# Mutating a minibinder against 6-carboxy-5,6,7,8-tetrahydropterin synthase

The target is the enzyme 6-carboxy-5,6,7,8-tetrahydropterin synthase. Its binding site spans strands, loops and helices, which an 88-residue minibinder meets with its second and third helices.

Target sequence: MAYQLIFERRFVMGHRLISGSSLQCSIPHGHNEYIKIYLAPKEQHRLDGNENFVELFKKAKKKWHHFIDNILDHTLQLAHNDPLIDYFKEHEPTQLSRLVITQGDPTTEMLCACLMSKLQAFLNYDNSPLHCVQFELQETPTNTVTLTGINAFTSVLPKAVIKKSQATSTSPTHWWERHDFSINDLKPQLITHPNLTH

Starting binder: GFVDEIEAEYNEMAAFDPESDAISEAVLTLEFAIIFARRGGPEWLRRYFPDYREYFEELLRDPEGLSRREKRLIRRALRRMERVVRRS

Predicted structure:
Amino acid sequence: MAYQLIFERRFVMGHRLISGSSLQCSIPHGHNEYIKIYLAPKEQHRLDGNENFVELFKKAKKKWHHFIDNILDHTLQLAHNDPLIDYFKEHEPTQLSRLVITQGDPTTEMLCACLMSKLQAFLNYDNSPLHCVQFELQETPTNTVTLTGINAFTSVLPKAVIKKSQATSTSPTHWWERHDFSINDLKPQLITHPNLTH
Amino acid sequence: GFVDEIEAEYNEMAAFDPESDAISEAVLTLEFAIIFARRGGPEWLRRYFPDYREYFEELLRDPEGLSRREKRLIRRALRRMERVVRRS
Repeated sequence: MAYQLIFERRFVMGHRLISGSSLQCSIPHGHNEYIKIYLAPKEQHRLDGNENFVELFKKAKKKWHHFIDNILDHTLQLAHNDPLIDYFKEHEPTQLSRLVITQGDPTTEMLCACLMSKLQAFLNYDNSPLHCVQFELQETPTNTVTLTGINAFTSVLPKAVIKKSQATSTSPTHWWERHDFSINDLKPQLITHPNLTH
Repeated sequence: GFVDEIEAEYNEMAAFDPESDAISEAVLTLEFAIIFARRGGPEWLRRYFPDYREYFEELLRDPEGLSRREKRLIRRALRRMERVVRRS
């Protein structure tokens, strides 16, 4: 018999979409995002009769909430080809650490996949006996995106290669595949410490 | 400068209840408006003011979670931004 741990967390972010029919959303504007993650043991697991997973769940929750609260919260989400990235590089370089940069527009669907991938990268690096089996991202009371299934993001995330002539730097992996606290793939010399934006 | 008045509204909202989801969104929207207006000047604000108006009006339009004080803060910020735009 398997069970799941469910953790909920809210953050606020700004974003804009630059392609498609949403021309009226040309300004960066704020949205609350509500994350719900579902973690399950990778293997059949009997409670050990001692800790019964208490430390394991505290550790997983602590790192994930730290990332949300201190890194992801109050960020600006932009498509990799958004001209605002060059604006920040030229005029507001200290704000570059606040940019979440996705391949294409940062839709709820894209962010859900990126963040599920990031969470799993954290779990893998920590050699966690847990994996994420469902990731939910709610942008409005009536708009929630859900990814269900172990590593479901792998069939959803785009495979496009980011070229150096674009607003982001070339990287062998995307930030959502890495276990660090990065949220974009800009060159290291352009990025300040994330907590400087508080 | 002209962004000082918008920054005053940002600071007022930022000091409000941190548990207010609607104010949190508005605070972040004002923060980015300040960042862009600082370099783009009054022309940037004038060009994009209709989009800011629509954003704030949408927040006000479905206020089931909005208190009277939250509505007042949002309306005040919108009016302040409008005055700044008219002066430039």

All structures and binding outcomes here are computed predictions, and none has been measured. Each round mutates the best design so far.

## Glu25Asp + Leu28Ile

Does Glu25Asp + Leu28Ile, in helix 2, weaken predicted binding? Yes, it does, so the starting design stays.

Binder Glu25 lies against target Gly30, His31 and Asn32, hydrogen-bonding to Asn32's backbone and side chain. The shorter Asp25 reaches only His31. The binder shifts, Ile28 moves toward that strand, and binder Asp21 loses its salt bridge to target Arg10. This round cannot separate the two mutations.

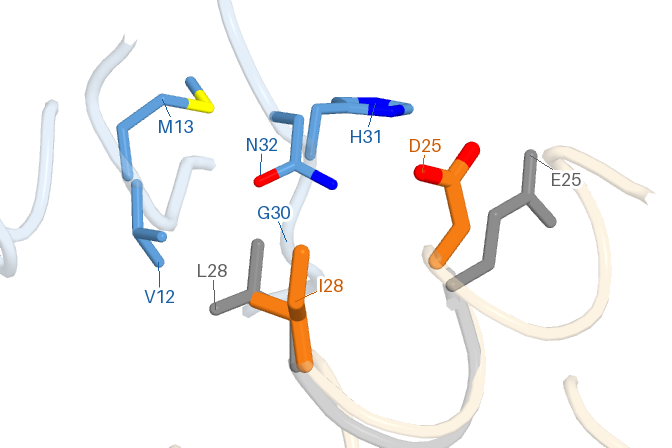
Glu25Asp + Leu28Ile near target Val12, His31 and Asn32, with the old binder overlaid on the new pose, old side chains gray, new ones orange and target residues blue. The close-ups each come from a single predicted structure, whose polar contacts are dashed; some don't hold up in repeat predictions, and the text doesn't count them.

## Phe32Trp

True or false: Phe32Trp, in helix 2, changes predicted binding very little? True, and Phe32 stays.

The larger ring keeps target Leu76 but trades Pro28 for Phe88 and Arg98, an exchange that may roughly balance.

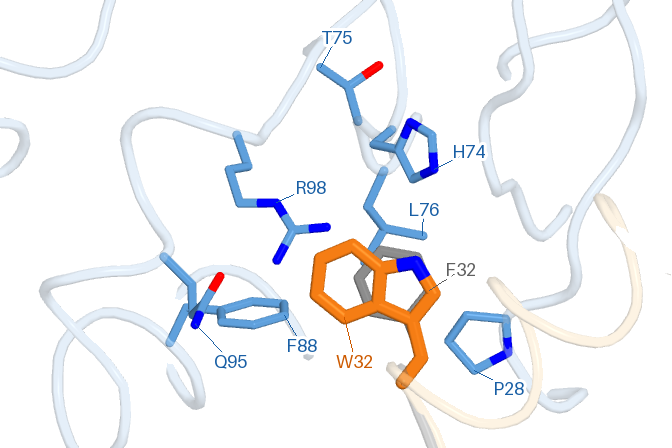
Phe32Trp among target Pro28, Leu76, Phe88 and Arg98.

## Asp21Pro

How does Asp21Pro compare with the best design so far in predicted affinity? It comes out ahead and is kept.

In helix 2, Asp21 forms a salt bridge with target Arg10, hydrogen-bonds to Tyr34 and contacts Asn32. Proline retains only the backbone hydrogen bond to Asn32, while binder Phe32 gains target Phe88. These contacts hardly explain the improvement; proline may usefully stiffen the backbone.

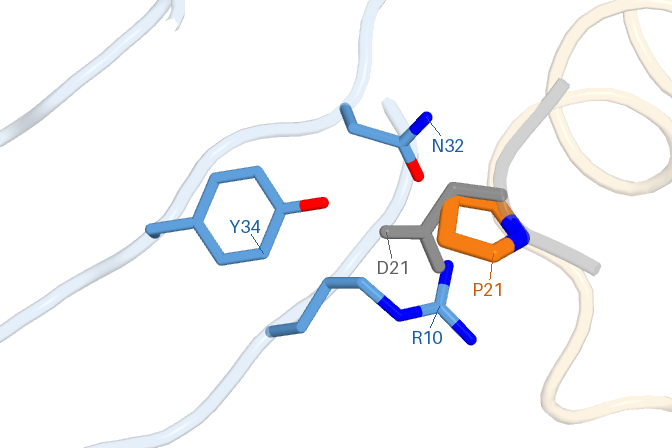
Asp21Pro beside target Arg10, Asn32 and Tyr34.

## Leu28His

Does Leu28His weaken modelled binding? Yes, severely, and it is dropped.

Leu28 nestles against target Val12, Met13 and His74. With histidine, the binder cannot be placed reliably. A polar ring probably suits this largely hydrophobic patch poorly.

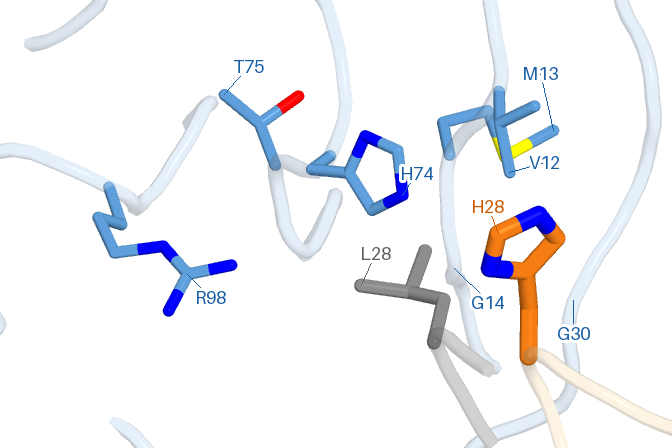
Leu28His near target Val12, Met13 and His74.

## Leu28Ile

True or false: Leu28Ile alone makes little difference? False; predicted binding improves, and Ile28 joins Pro21.

Isoleucine keeps target Met13 and His74 but leaves Val12, and binder Phe32 gains target Arg98. Its branching may fit better while preserving hydrophobicity. This points to Asp25 as the first round's likely problem.

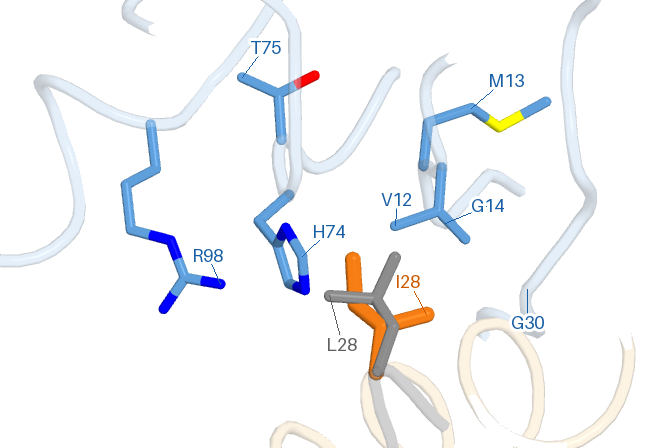
Leu28Ile near target Val12, Met13, His74 and Arg98.

## Glu25Asp

How does Glu25Asp alone compare in expected affinity? It falls far short of the best design so far and is discarded.

No dependable bound arrangement emerges. Aspartate keeps the charge but is one carbon shorter, probably too short to reproduce glutamate's hydrogen bonds with target Asn32.

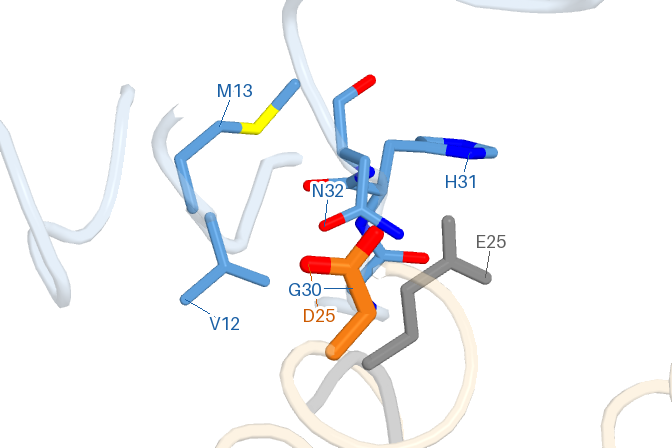
Glu25Asp overlaid on the earlier design's pose, beside target Gly30, His31 and Asn32.

## Phe32Leu + Asp51Pro

Does Phe32Leu + Asp51Pro weaken computed binding? Yes, greatly, and neither is kept.

Leu32 retains target Leu76 but exchanges Phe88 and Arg98 for Pro28 and His29, and binder Glu31 loses its salt bridge to target Arg98. In helix 3, Pro51 touches target Ile27 as aspartate does. The missing aromatic ring, a helix strained by proline, or both could be responsible.

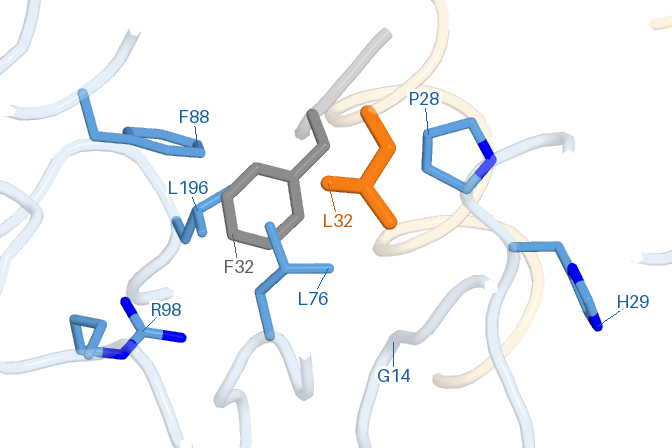
Phe32Leu among target Pro28, His29, Leu76, Phe88 and Arg98.

## Ser24Gln + Phe36Ile

True or false: Ser24Gln + Phe36Ile, in helix 2, leaves predicted binding much as it is? False; it improves, and both are carried forward.

Binder Gln24 keeps serine's contact with target Val12 and is long enough to hydrogen-bond to Arg10. Ile36 keeps phenylalanine's contacts with target Pro28, Leu84 and Tyr87 but loses Phe88. The backbones of binder Ile35 and Ile36 gain hydrogen bonds to target Tyr87. The added bonds plausibly help, though neither mutation can take sole credit.

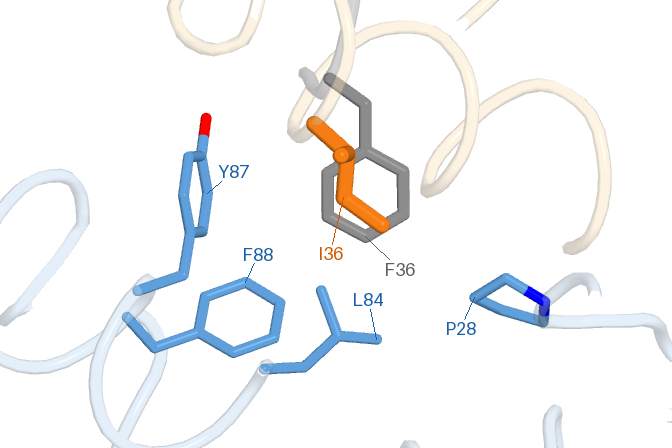
Phe36Ile against target Pro28, Leu84, Tyr87 and Phe88.

## Phe32Trp with Gln24 and Ile36 in place

How does Phe32Trp now compare in predicted affinity? It closely matches the best design so far, so Phe32 remains.

Tryptophan adds target Thr75 and Gln95 to Leu76, Phe88 and Arg98. Contacts elsewhere come and go, with binder Ile35 losing its hydrogen bond to target Tyr87. A wider footprint need not bring a net benefit.

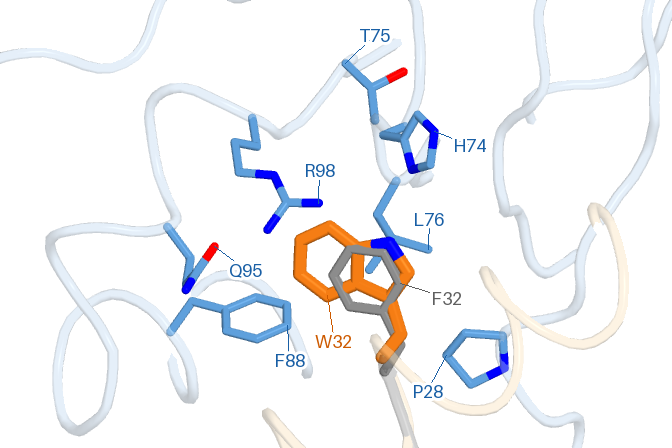
Phe32Trp among target Thr75, Leu76, Phe88, Gln95 and Arg98.

## Pro50Arg + Asp51Gly

Does Pro50Arg + Asp51Gly, in helix 3, weaken modelled binding? Yes, and the pair is set aside.

Pro50 has no lasting contact, and Arg50 only grazes target Leu23. Whereas Asp51 rests on target Ile27, Gly51 merely brushes target Leu23, Gln24 and Ile27. Such glancing contacts may not replace steady packing.

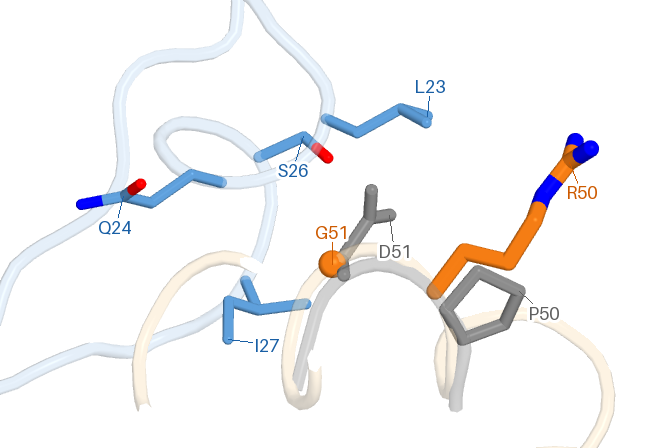
Pro50Arg + Asp51Gly near target Leu23, Gln24 and Ile27.

## Glu25Asp with Gln24 and Ile36 in place

True or false: Glu25Asp matters little in the updated design? False; predicted binding deteriorates sharply, and Glu25 stays.

The binder's placement is again uncertain. The newer hydrogen bonds apparently cannot compensate for a shorter reach toward target Asn32.

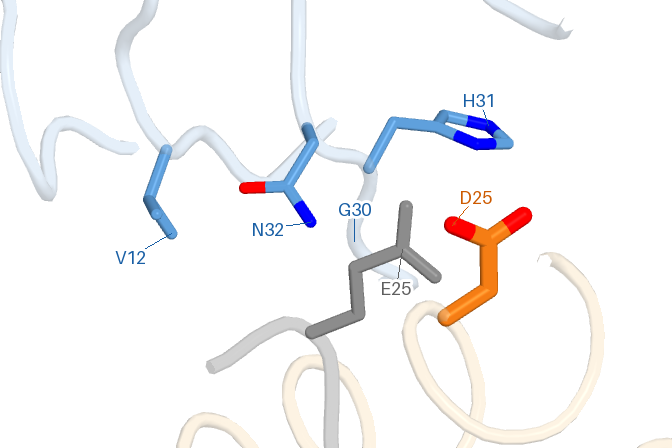
Glu25Asp beside target Val12, Gly30, His31 and Asn32.

## Glu25Asp + Glu54Ala

How does Glu25Asp + Glu54Ala fare in computed affinity? It falls far below the best design so far and is dropped.

Glu54, in helix 3, has no regular target partner, and trimming it does not restore a reliable complex. Glu25Asp alone does similar damage, making it the likely cause.

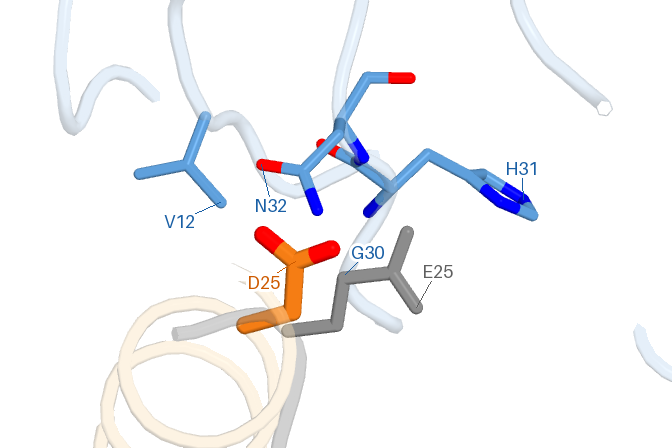
Glu25Asp overlaid on the earlier design's pose, near target Gly30, His31 and Asn32.

## Asp51Gly

Does Asp51Gly alone weaken predicted binding? Yes, so Asp51 stays.

Packing against target Ile27 again fades, and binder Pro21, Gln24 and Glu25 lose packing against target Arg10, Val12 and Asn32, respectively. Glycine does harm without Arg50, perhaps by removing a side chain and loosening helix 3.

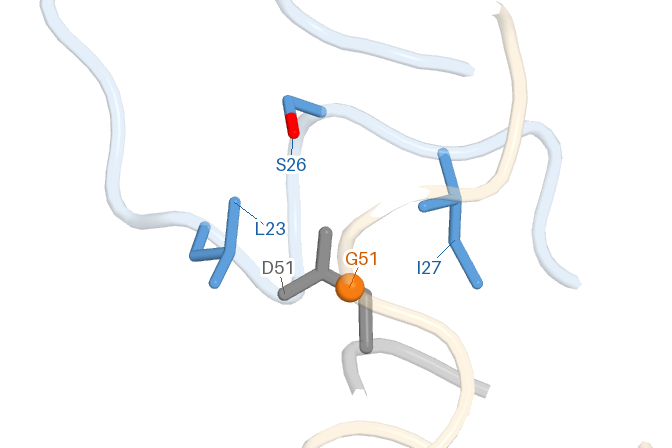
Asp51Gly beside target Leu23, Ser26 and Ile27.

## Ile36Leu

True or false: Ile36Leu scarcely alters expected binding? True, and Ile36 is retained.

Leucine still meets target Pro28, Leu84 and Tyr87, though its backbone hydrogen bond to Tyr87 is gone. Hydrophobic packing seems to matter more here than that bond.

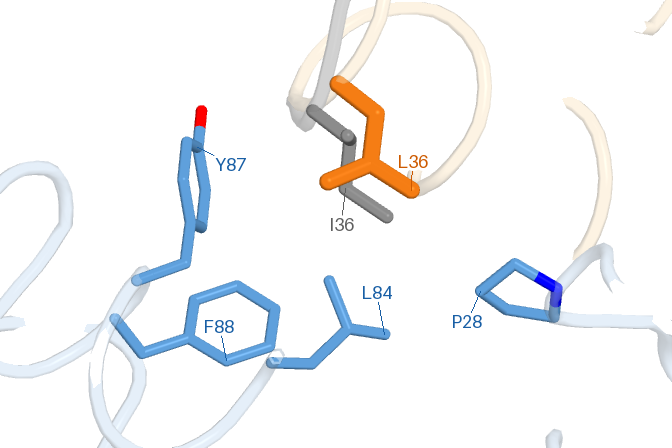
Ile36Leu against target Pro28, Leu84 and Tyr87.

## Ile36Gln

How does Ile36Gln compare in modelled affinity? It trails the best design so far by a wide margin and is discarded.

Glutamine keeps target Pro28 and Leu84 but loses Tyr87. Binder Phe32 also leaves target Phe88, and Glu25 loses its bond to the backbone of target Asn32. A polar amide is probably costly to bury here.

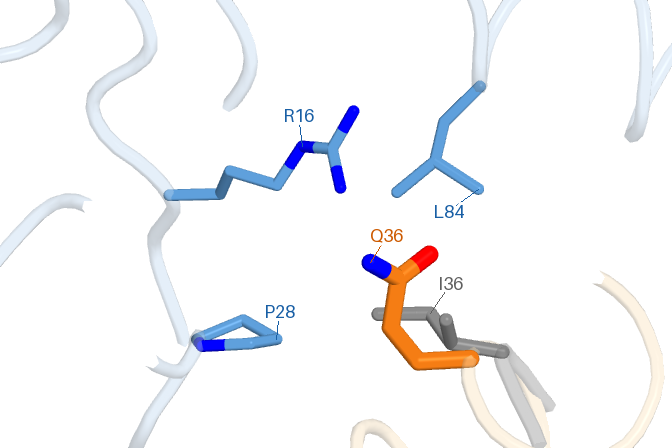
Ile36Gln near target Arg16, Pro28 and Leu84, with the old binder overlaid on the new pose.

## Arg39His

Does Arg39His, in helix 2, weaken predicted binding? No, it looks about the same, and Arg39 stays.

Both residues lean on target Tyr87 and His91. Histidine swaps a hydrogen bond to His91's backbone for bonds to target Tyr87 and Glu92, while binder Arg38 gains a salt bridge to Glu92. The two polar arrangements appear comparable.

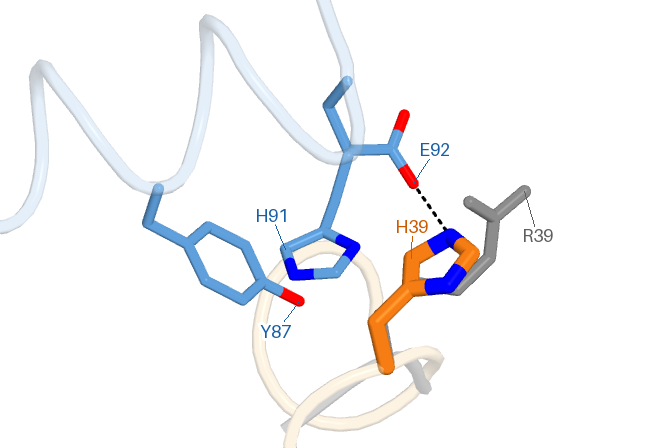
Arg39His beside target Tyr87, His91 and Glu92.

## What this target wants

The best design overall carries Asp21Pro + Ser24Gln + Leu28Ile + Phe36Ile. It is predicted to bind far better than the start, with a confidently modelled interface.

Final binder: GFVDEIEAEYNEMAAFDPESPAIQEAVITLEFAIIIARRGGPEWLRRYFPDYREYFEELLRDPEGLSRREKRLIRRALRRMERVVRRS

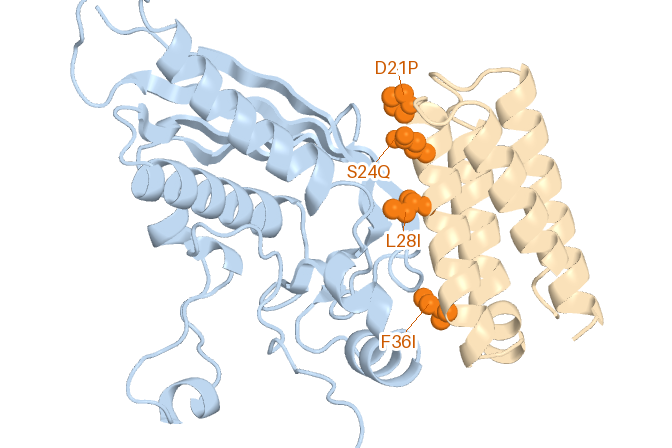
The final complex, with the target pale blue, the binder pale orange and side chains that differ from the start as orange spheres.

Helix 2 carries most of the interface. The predictions favor Glu25 for reaching target Asn32, isoleucine at 28 against target Met13 and His74, and isoleucine or leucine at 36 against target Pro28, Leu84 and Tyr87. They also favor Pro21, and Gln24 as tested alongside Ile36. Position 32 accepts phenylalanine or tryptophan, and 39 arginine or histidine. In helix 3, Asp51 and the untested Tyr48 and Tyr52 cover target Ile27.

The predictions argue against shortening Glu25, putting polar histidine at 28 or glutamine at 36, reducing Asp51 to glycine, or combining Leu32 with Pro51.